Designing a minibinder against the acyltransferase YncA

The target is the L-amino acid N-acyltransferase YncA from Lentibacter, possibly one domain of it: MHIRPASAVDARSLSELLNEIIALGGTTALKTLTKADMISWIVSNPAEYAFLIAEDERGEALGFQAIGPRKTLPPEACDIATFTRSGKAQLGIGSALFSATEKKAKALGYHWINATILNQNTGGQAYYQSRGFEPYKHTSERVFMRFPLH

Our starting binder has 85 residues: SEEERRRLRDELLEEIHNLFFGGEAANMTPEQIREAVRRQRRLFEEVVDDEAARERLARLFERAERNPLAYLFLLFPMIMVLSRM

A model of the two together, with the target as the first chain:
């Protein structure tokens, strides 16, 4: 298993990972469309964002993690998204992804990472808690969790 | 007005952030996605005056309306356009 920045070469495998997470059919036509859009998405090269992929020995995507700024967060914080294969997601994959993401967030100058999770998404909350995130705010719909980078 | 356009842009950007970073898109039905795509396209075209950005996203909006699976691939390009305004 290798963790690295996502690039345009990952368009097909990321498309397949995201389709599996959504659990929708019709993958052939979507692959073609999604590959082109994924290439555009990845090569945008935003300085404040980072996209990390976990891949197996064959180059197939096991998981994907992204960070970036959010207007409603202070400028010293970034937001986080995590996508891992359902039913096959292992703590090792999520742990390795987050270790690399933590280093990248520090390198980009962020002081802490925010995760925003629906109250009913207990799996997402457990994942971030297992990484060391702690809740700091609750609304009727969502929990907000914080991971300090120092 | 320009102020109202900026407010609408910020509201749309927050909605898209929750869908992408919050993972909320995975909980939507196909009909909910189609309704969201139609509304979000109207708002996007109203608040974004960059013609190249509108053309670049137009195909993604059309694809997401026809195939809700494509919705996730619309969300990040929207964040990029809206956050840079």
């Amino acid at each position: 298993m290798h963790i690295r920045p996502a690039s345009a070469v990952d368009a097909r495998s990321l498309s397949e990972l995201l389709n599996e997470i959504i659990a929708l059919g019709g993958t052939t036509a979507l692959k073609t469309l999604t590959k082109a859009d994924m290439i555009s998405w990845i090569v945008s090269n935003p300085a404040e964002y980072a996209f990390l992929i976990a891949e197996d020995e064959r180059g197939e995507a096991l998981g994907f993690q992204a960070i970036g700024p959010r207007k409603t967060l202070p400028p010293e914080a970034c937001d986080i998204a995590t996508f891992t294969r359902s039913g096959k997601a292992q703590l090792g994959i999520g742990s390795a992804l987050f270790s690399a993401t933590e280093k990248k967030a520090k390198a980009l100058g962020y002081h802490w990472i925010n995760a925003t999770i629906l109250n009913q998404n207990t799996g997402g909350q457990a994942y971030y808690q297992s990484r060391g995130f702690e809740p700091y705010k609750h609304t009727s719909e969502r929990v907000f969790m914080r991971f300090p980078l120092h | 007005s320009e102020e109202e356009r900026r407010r609408l842009r910020d509201e749309l950007l927050e909605e898209i952030h929750n869908l992408f970073f919050g993972g909320e898109a995975a909980n939507m039905t196909p009909e909910q996605i189609r309704e969201a795509v139609r509304r979000q396209r109207r708002l996007f075209e109203e608040v974004v005056d960059d013609e190249a950005a509108r053309e670049r996203l137009a195909r993604l909006f059309e694809r997401a309306e026809r195939n809700p699976l494509a919705y996730l691939f619309l969300l990040f390009p929207m964040i990029m356009v809206l956050s840079r305004m």

The binder's first helix lies against the target's basic Arg70, Lys71 and Arg142 and the strands around Ala66 and Ala81. Its fourth helix meets the target's aromatic Trp41, Tyr49 and Phe51. All structures and binding effects here are computed, not measured. Each design is compared with the parent sequence, meaning the best so far.

What happens if we change methionine 80 to tryptophan, in the fourth helix? Predicted affinity decreases. Methionine rests on the target's Tyr49, while tryptophan also reaches Ser44 and Pro46. But the binder shifts, and its Glu14 loses a hydrogen bond to target Thr72, suggesting that the bulky ring fits at a cost elsewhere.

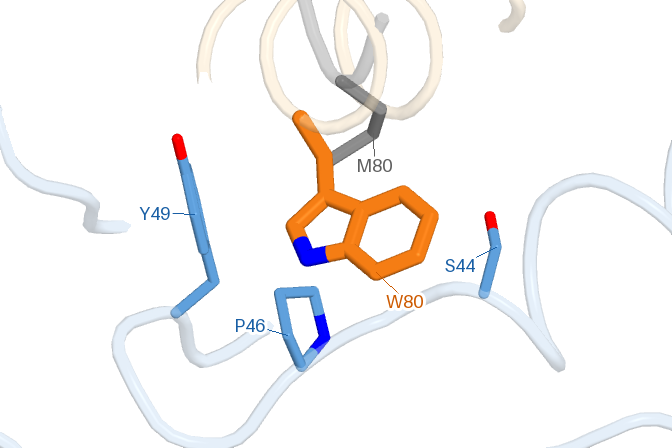
Methionine 80 to tryptophan beside target Ser44, Pro46 and Tyr49, with the old side chain gray, the new one orange and target residues blue. In every panel, a dashed line is a polar contact in that particular model; some don't hold up in repeat predictions, and the text doesn't count them.

What about aspartate 10 to glutamine in the first helix, together with glutamate 24 to asparagine in the following loop? The pair is expected to hurt greatly. The acids form salt bridges with target Lys71 and Arg142, respectively, and without them the binder cannot be placed reliably. Charge pairing probably matters, though we cannot separate the two edits.

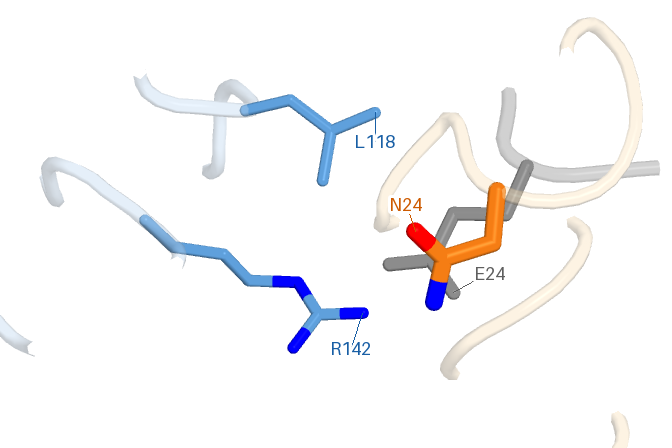
Glutamate 24 to asparagine, with target Leu118 and Arg142.

How does asparagine 18 to histidine fare, in the first helix? Predicted affinity is about the same, so asparagine stays. Both side chains hydrogen-bond to target Arg70 and lie against Arg142. Histidine adds a hydrogen bond to the latter, with no evident benefit.

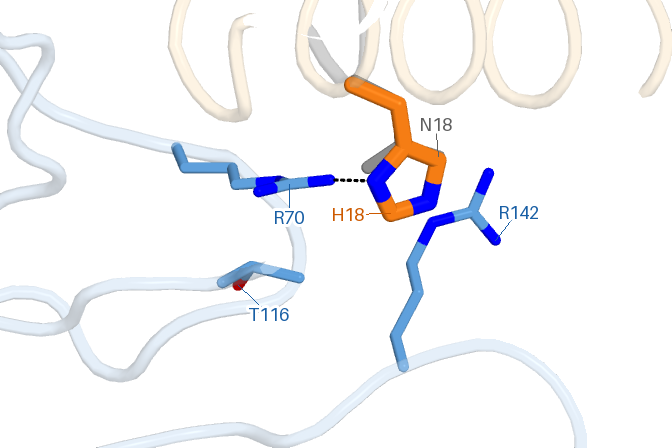
Asparagine 18 to histidine, with target Arg70, Thr116 and Arg142.

Suppose we change leucine 69 to aspartate, in the fourth helix? This is computed to be unfavorable. Leucine nestles against the target's Leu24 and Leu30, whereas the new design has no dependable placement. A carboxylate is costly to take out of water and probably suits these oily neighbors poorly.

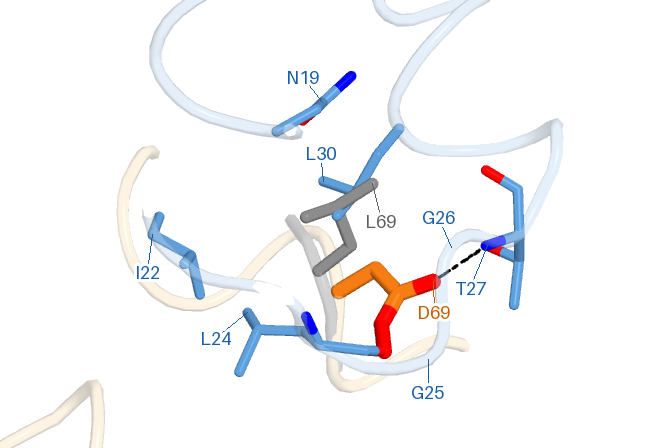
Leucine 69 to aspartate, near target Ile22, Leu24 and Leu30.

And leucine 69 to tryptophan, combined with phenylalanine 73 to alanine one turn along? Predicted affinity increases, and both edits enter the parent sequence. Trp69 keeps the contact with target Leu24, trades Leu30 for Ile22 and Thr32, and makes a backbone hydrogen bond with Thr32. Position 73 leaves target Ser15 and Leu18 for Asp37. The smaller residue may make room for the larger, but neither earns the credit alone.

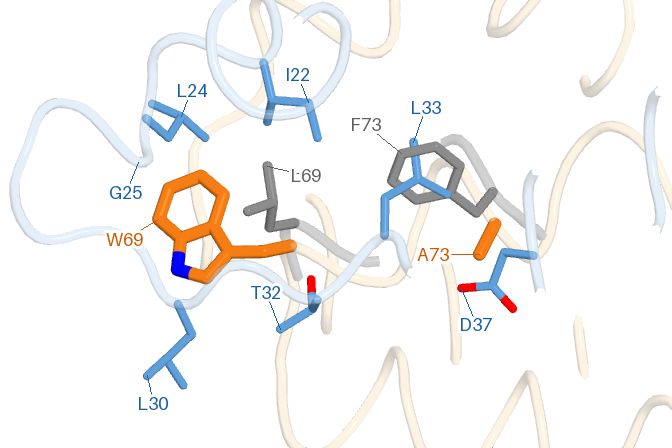
Leucine 69 to tryptophan and phenylalanine 73 to alanine, near target Ile22, Leu24, Thr32 and Asp37.

What would you expect from isoleucine 33 to phenylalanine, in the second helix? It is computed to be strongly unfavorable. Isoleucine only grazes target Leu24, yet with phenylalanine no convincing complex emerges. So faint a contact explains little; perhaps the ring disturbs the binder's own packing.

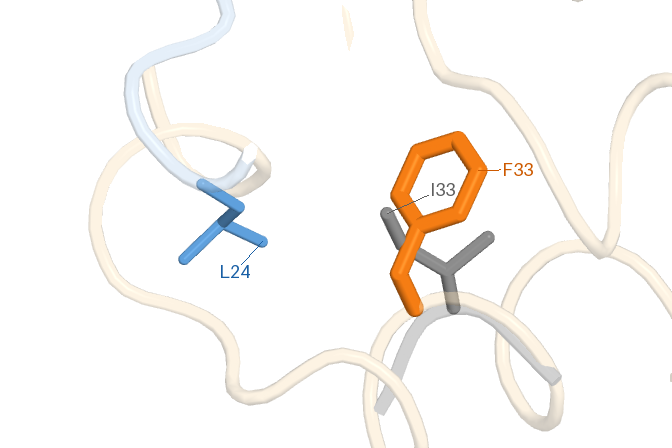
Isoleucine 33 to phenylalanine near target Leu24, with the variant laid onto the parent's pose.

Back in the first helix, what does phenylalanine 21 to alanine do? Predicted affinity decreases sharply. The ring sits among the target's Tyr49, Ala66, Ile67, Asp79, Ile80 and Ala81, and without it the binder's position becomes uncertain. A methyl group presumably cannot fill that pocket.

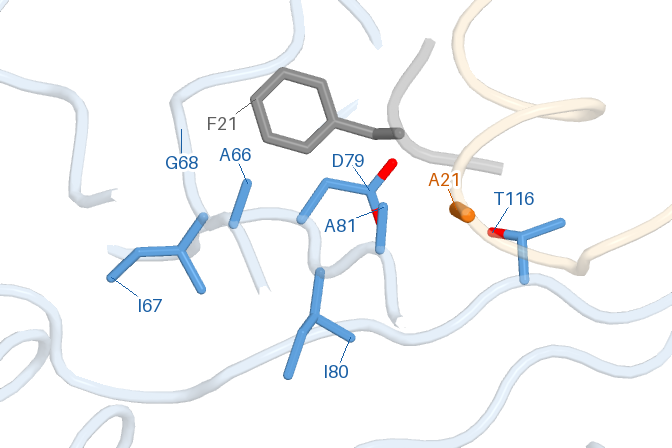
Phenylalanine 21 to alanine, with target Ala66, Ile67, Asp79, Ile80 and Ala81.

How about asparagine 18 to lysine? This edit is expected to hurt badly. Asparagine hydrogen-bonds to target Arg70, while the lysine design finds no reliable fit. A likely reason is repulsion from placing a positive charge beside the target's Arg70 and Arg142.

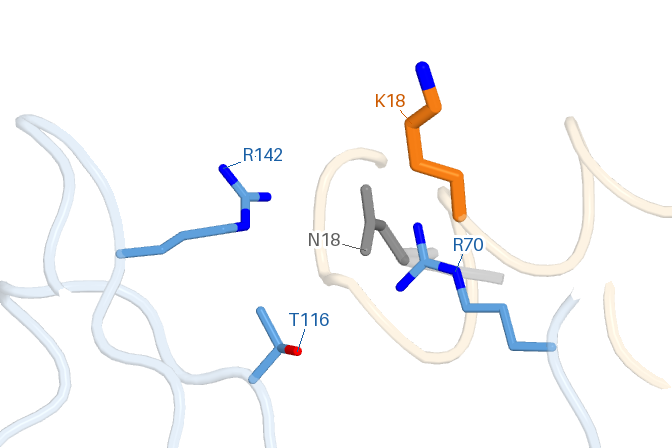
Asparagine 18 to lysine, with target Arg70, Thr116 and Arg142.

What follows from methionine 28 to isoleucine, in the loop after the first helix? A large decrease in predicted affinity. Methionine has no lasting contact with the target, yet the edit leaves the bound arrangement in doubt. Contacts do not explain this, although a branched side chain might alter the loop's shape.

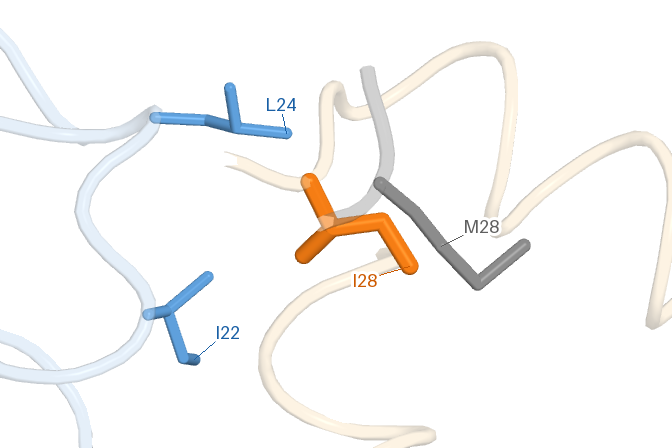
Methionine 28 to isoleucine near target Ile22 and Leu24, with the variant laid onto the parent's pose.

Next door, what of asparagine 27 to phenylalanine? It is expected to help, and we carry it forward. Asparagine merely brushes target Leu118, whereas phenylalanine lies against Leu118, Gln120 and Asn121. The broad ring seems to extend the interface over surface that was hardly used.

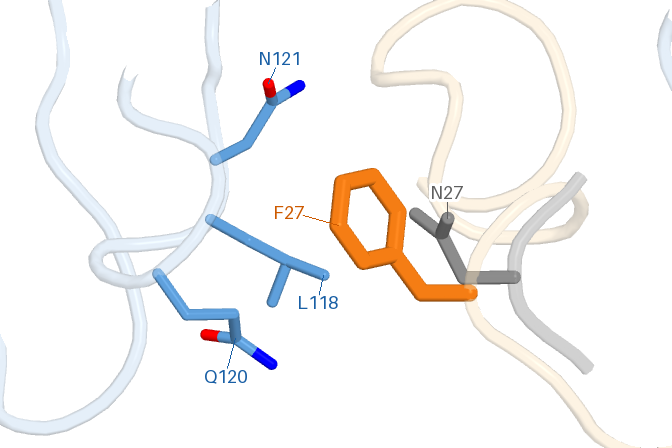
Asparagine 27 to phenylalanine, with target Leu118, Gln120 and Asn121.

Where does alanine 70 to histidine, in the fourth helix, take us? Predicted affinity is essentially unchanged, and alanine remains. Alanine skims target Thr32, and histidine touches Lys31 and Thr32 just as lightly, so this position appears peripheral.

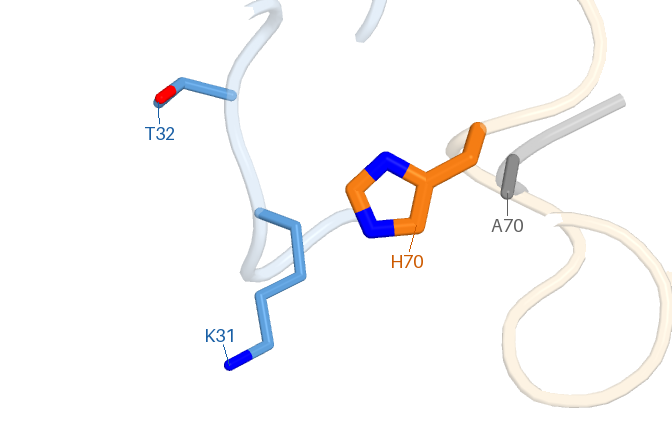
Alanine 70 to histidine, with target Lys31 and Thr32.

What if we now change phenylalanine 27 to isoleucine? The edit is computed to be unfavorable. Isoleucine holds on to target Leu118 but loses Gln120 and Asn121. Since both side chains are hydrophobic, the ring's reach and flat shape probably make the difference.

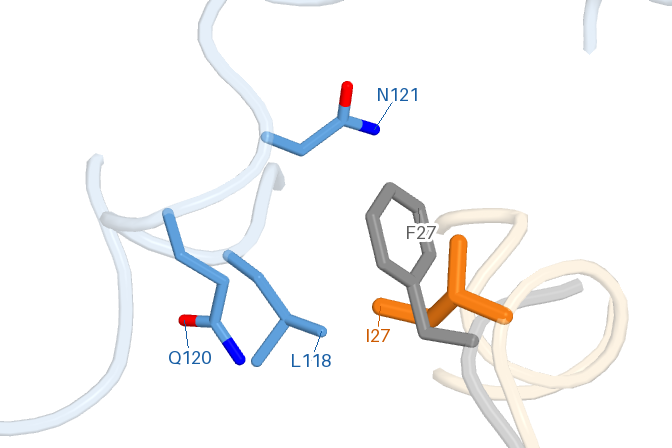
Phenylalanine 27 to isoleucine, with target Leu118, Gln120 and Asn121.

How does the first helix take histidine 17 to glutamine? Predicted affinity decreases steeply. Either residue leans on target Arg70, but binder Glu14 loses its packing against target Thr72, and binder Phe21 its contact with target Ala66. Histidine may help seat its neighbors, though these small changes hardly account for so large an effect.

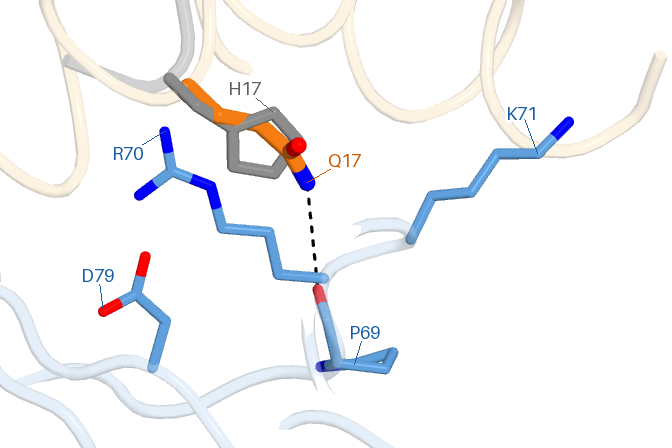
Histidine 17 to glutamine, with target Pro69, Arg70, Lys71 and Asp79.

What happens with proline 77 to glutamine, within the fourth helix? It is expected to hurt severely. Proline presses against target Trp41, while glutamine makes only glancing contact with Ser40 and Trp41. A compact nonpolar ring likely suits the indole better than a flexible polar chain does.

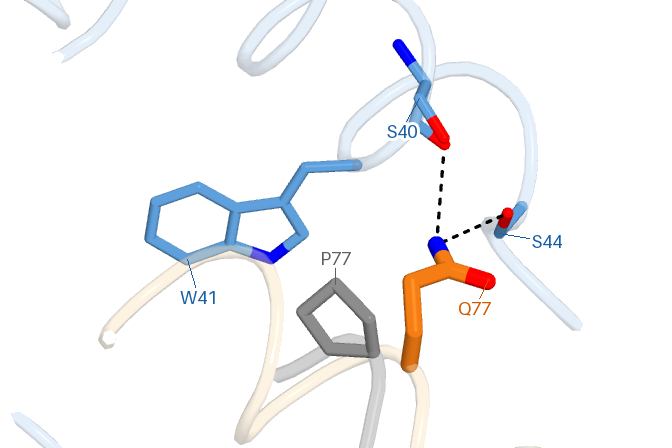
Proline 77 to glutamine, with target Ser40, Trp41 and Ser44.

And proline 77 to glycine? This is computed to be unfavorable, though less so than glutamine. Glycine scarcely reaches target Trp41, and a new contact there from binder Leu57 does not make up the loss. Both designs point to the value of proline's packing, or possibly its effect on the helix's shape.

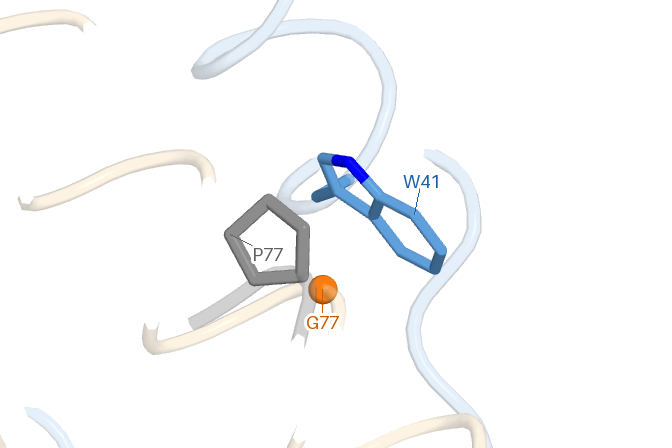
Proline 77 to glycine, with target Trp41.

What about asparagine 67 to serine, in the loop before the fourth helix? Predicted affinity decreases greatly. Asparagine lightly touches target Leu30 and Thr32, and serine keeps no consistent contact. The binder also moves, losing Asp10's packing against target Lys71 and Glu14's hydrogen bond to target Thr72. This loop may help set how the helices meet the target.

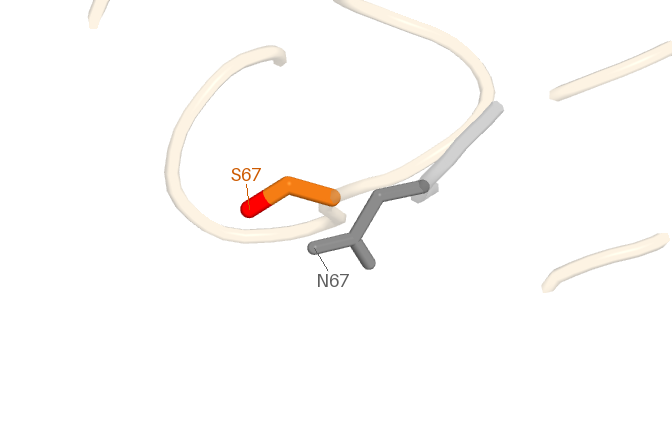
Asparagine 67 to serine, with the old binder laid onto the new pose.

What does phenylalanine 76 to tyrosine do, in the fourth helix? It is computed to be favorable and joins the parent sequence. The ring stays among the target's Trp41, Tyr49 and Phe51, while simple contact with Asn45 becomes a hydrogen bond. The hydroxyl apparently finds a polar partner without sacrificing aromatic packing.

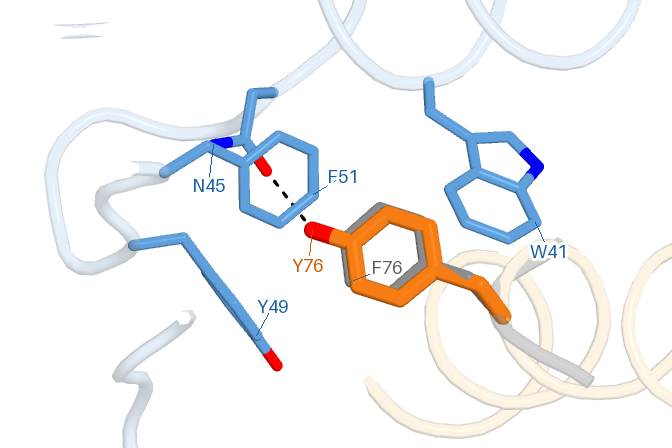
Phenylalanine 76 to tyrosine, with target Trp41, Asn45, Tyr49 and Phe51.

How would asparagine 18 to tyrosine fare? It is expected to hurt a great deal. Tyrosine spreads over the target's Arg70, Thr116, Arg142 and Phe144 but gives up the hydrogen bond to Arg70. The tolerated histidine keeps that bond, which suggests it matters more here than added surface.

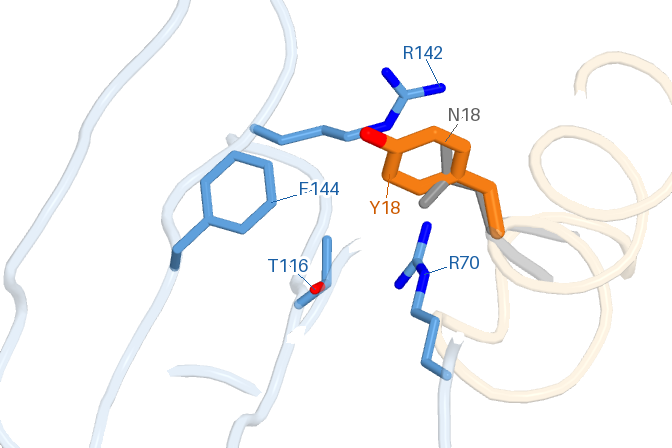
Asparagine 18 to tyrosine, with target Arg70, Thr116, Arg142 and Phe144.

The best design therefore carries asparagine 27 to phenylalanine, leucine 69 to tryptophan, phenylalanine 73 to alanine and phenylalanine 76 to tyrosine. Its interface is modelled with confidence, and it is predicted to bind far better than the starting binder.

Here is its sequence: SEEERRRLRDELLEEIHNLFFGGEAAFMTPEQIREAVRRQRRLFEEVVDDEAARERLARLFERAERNPWAYLALLYPMIMVLSRM

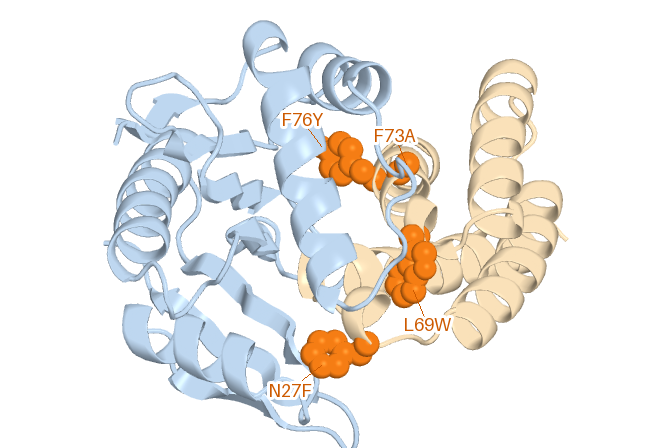
The whole final complex, with the target pale blue, the binder pale orange and the side chains that differ from the start as orange spheres.

So what does this target want from a binder? Along the first helix and its loop, the predictions favor Phe21 in the pocket on the target's strands, histidine at 17, and a modestly sized hydrogen-bonding residue, asparagine or histidine, at 18. They favor acids at 10 and 24, tested only together, facing target Lys71 and Arg142, and an aromatic ring at 27 over target Leu118. In the fourth helix they favor Trp69 paired with Ala73, Tyr76 bonded to target Asn45, Pro77 against target Trp41, and methionine over tryptophan at 80.

The predictions argue against a positive charge or a large ring at 18, an acid at 69, and shrinking the rings at 21 and 27. They also favor keeping the binder's Met28, Ile33 and Asn67, where the replacements tried are computed to be very costly despite little or no contact with the target.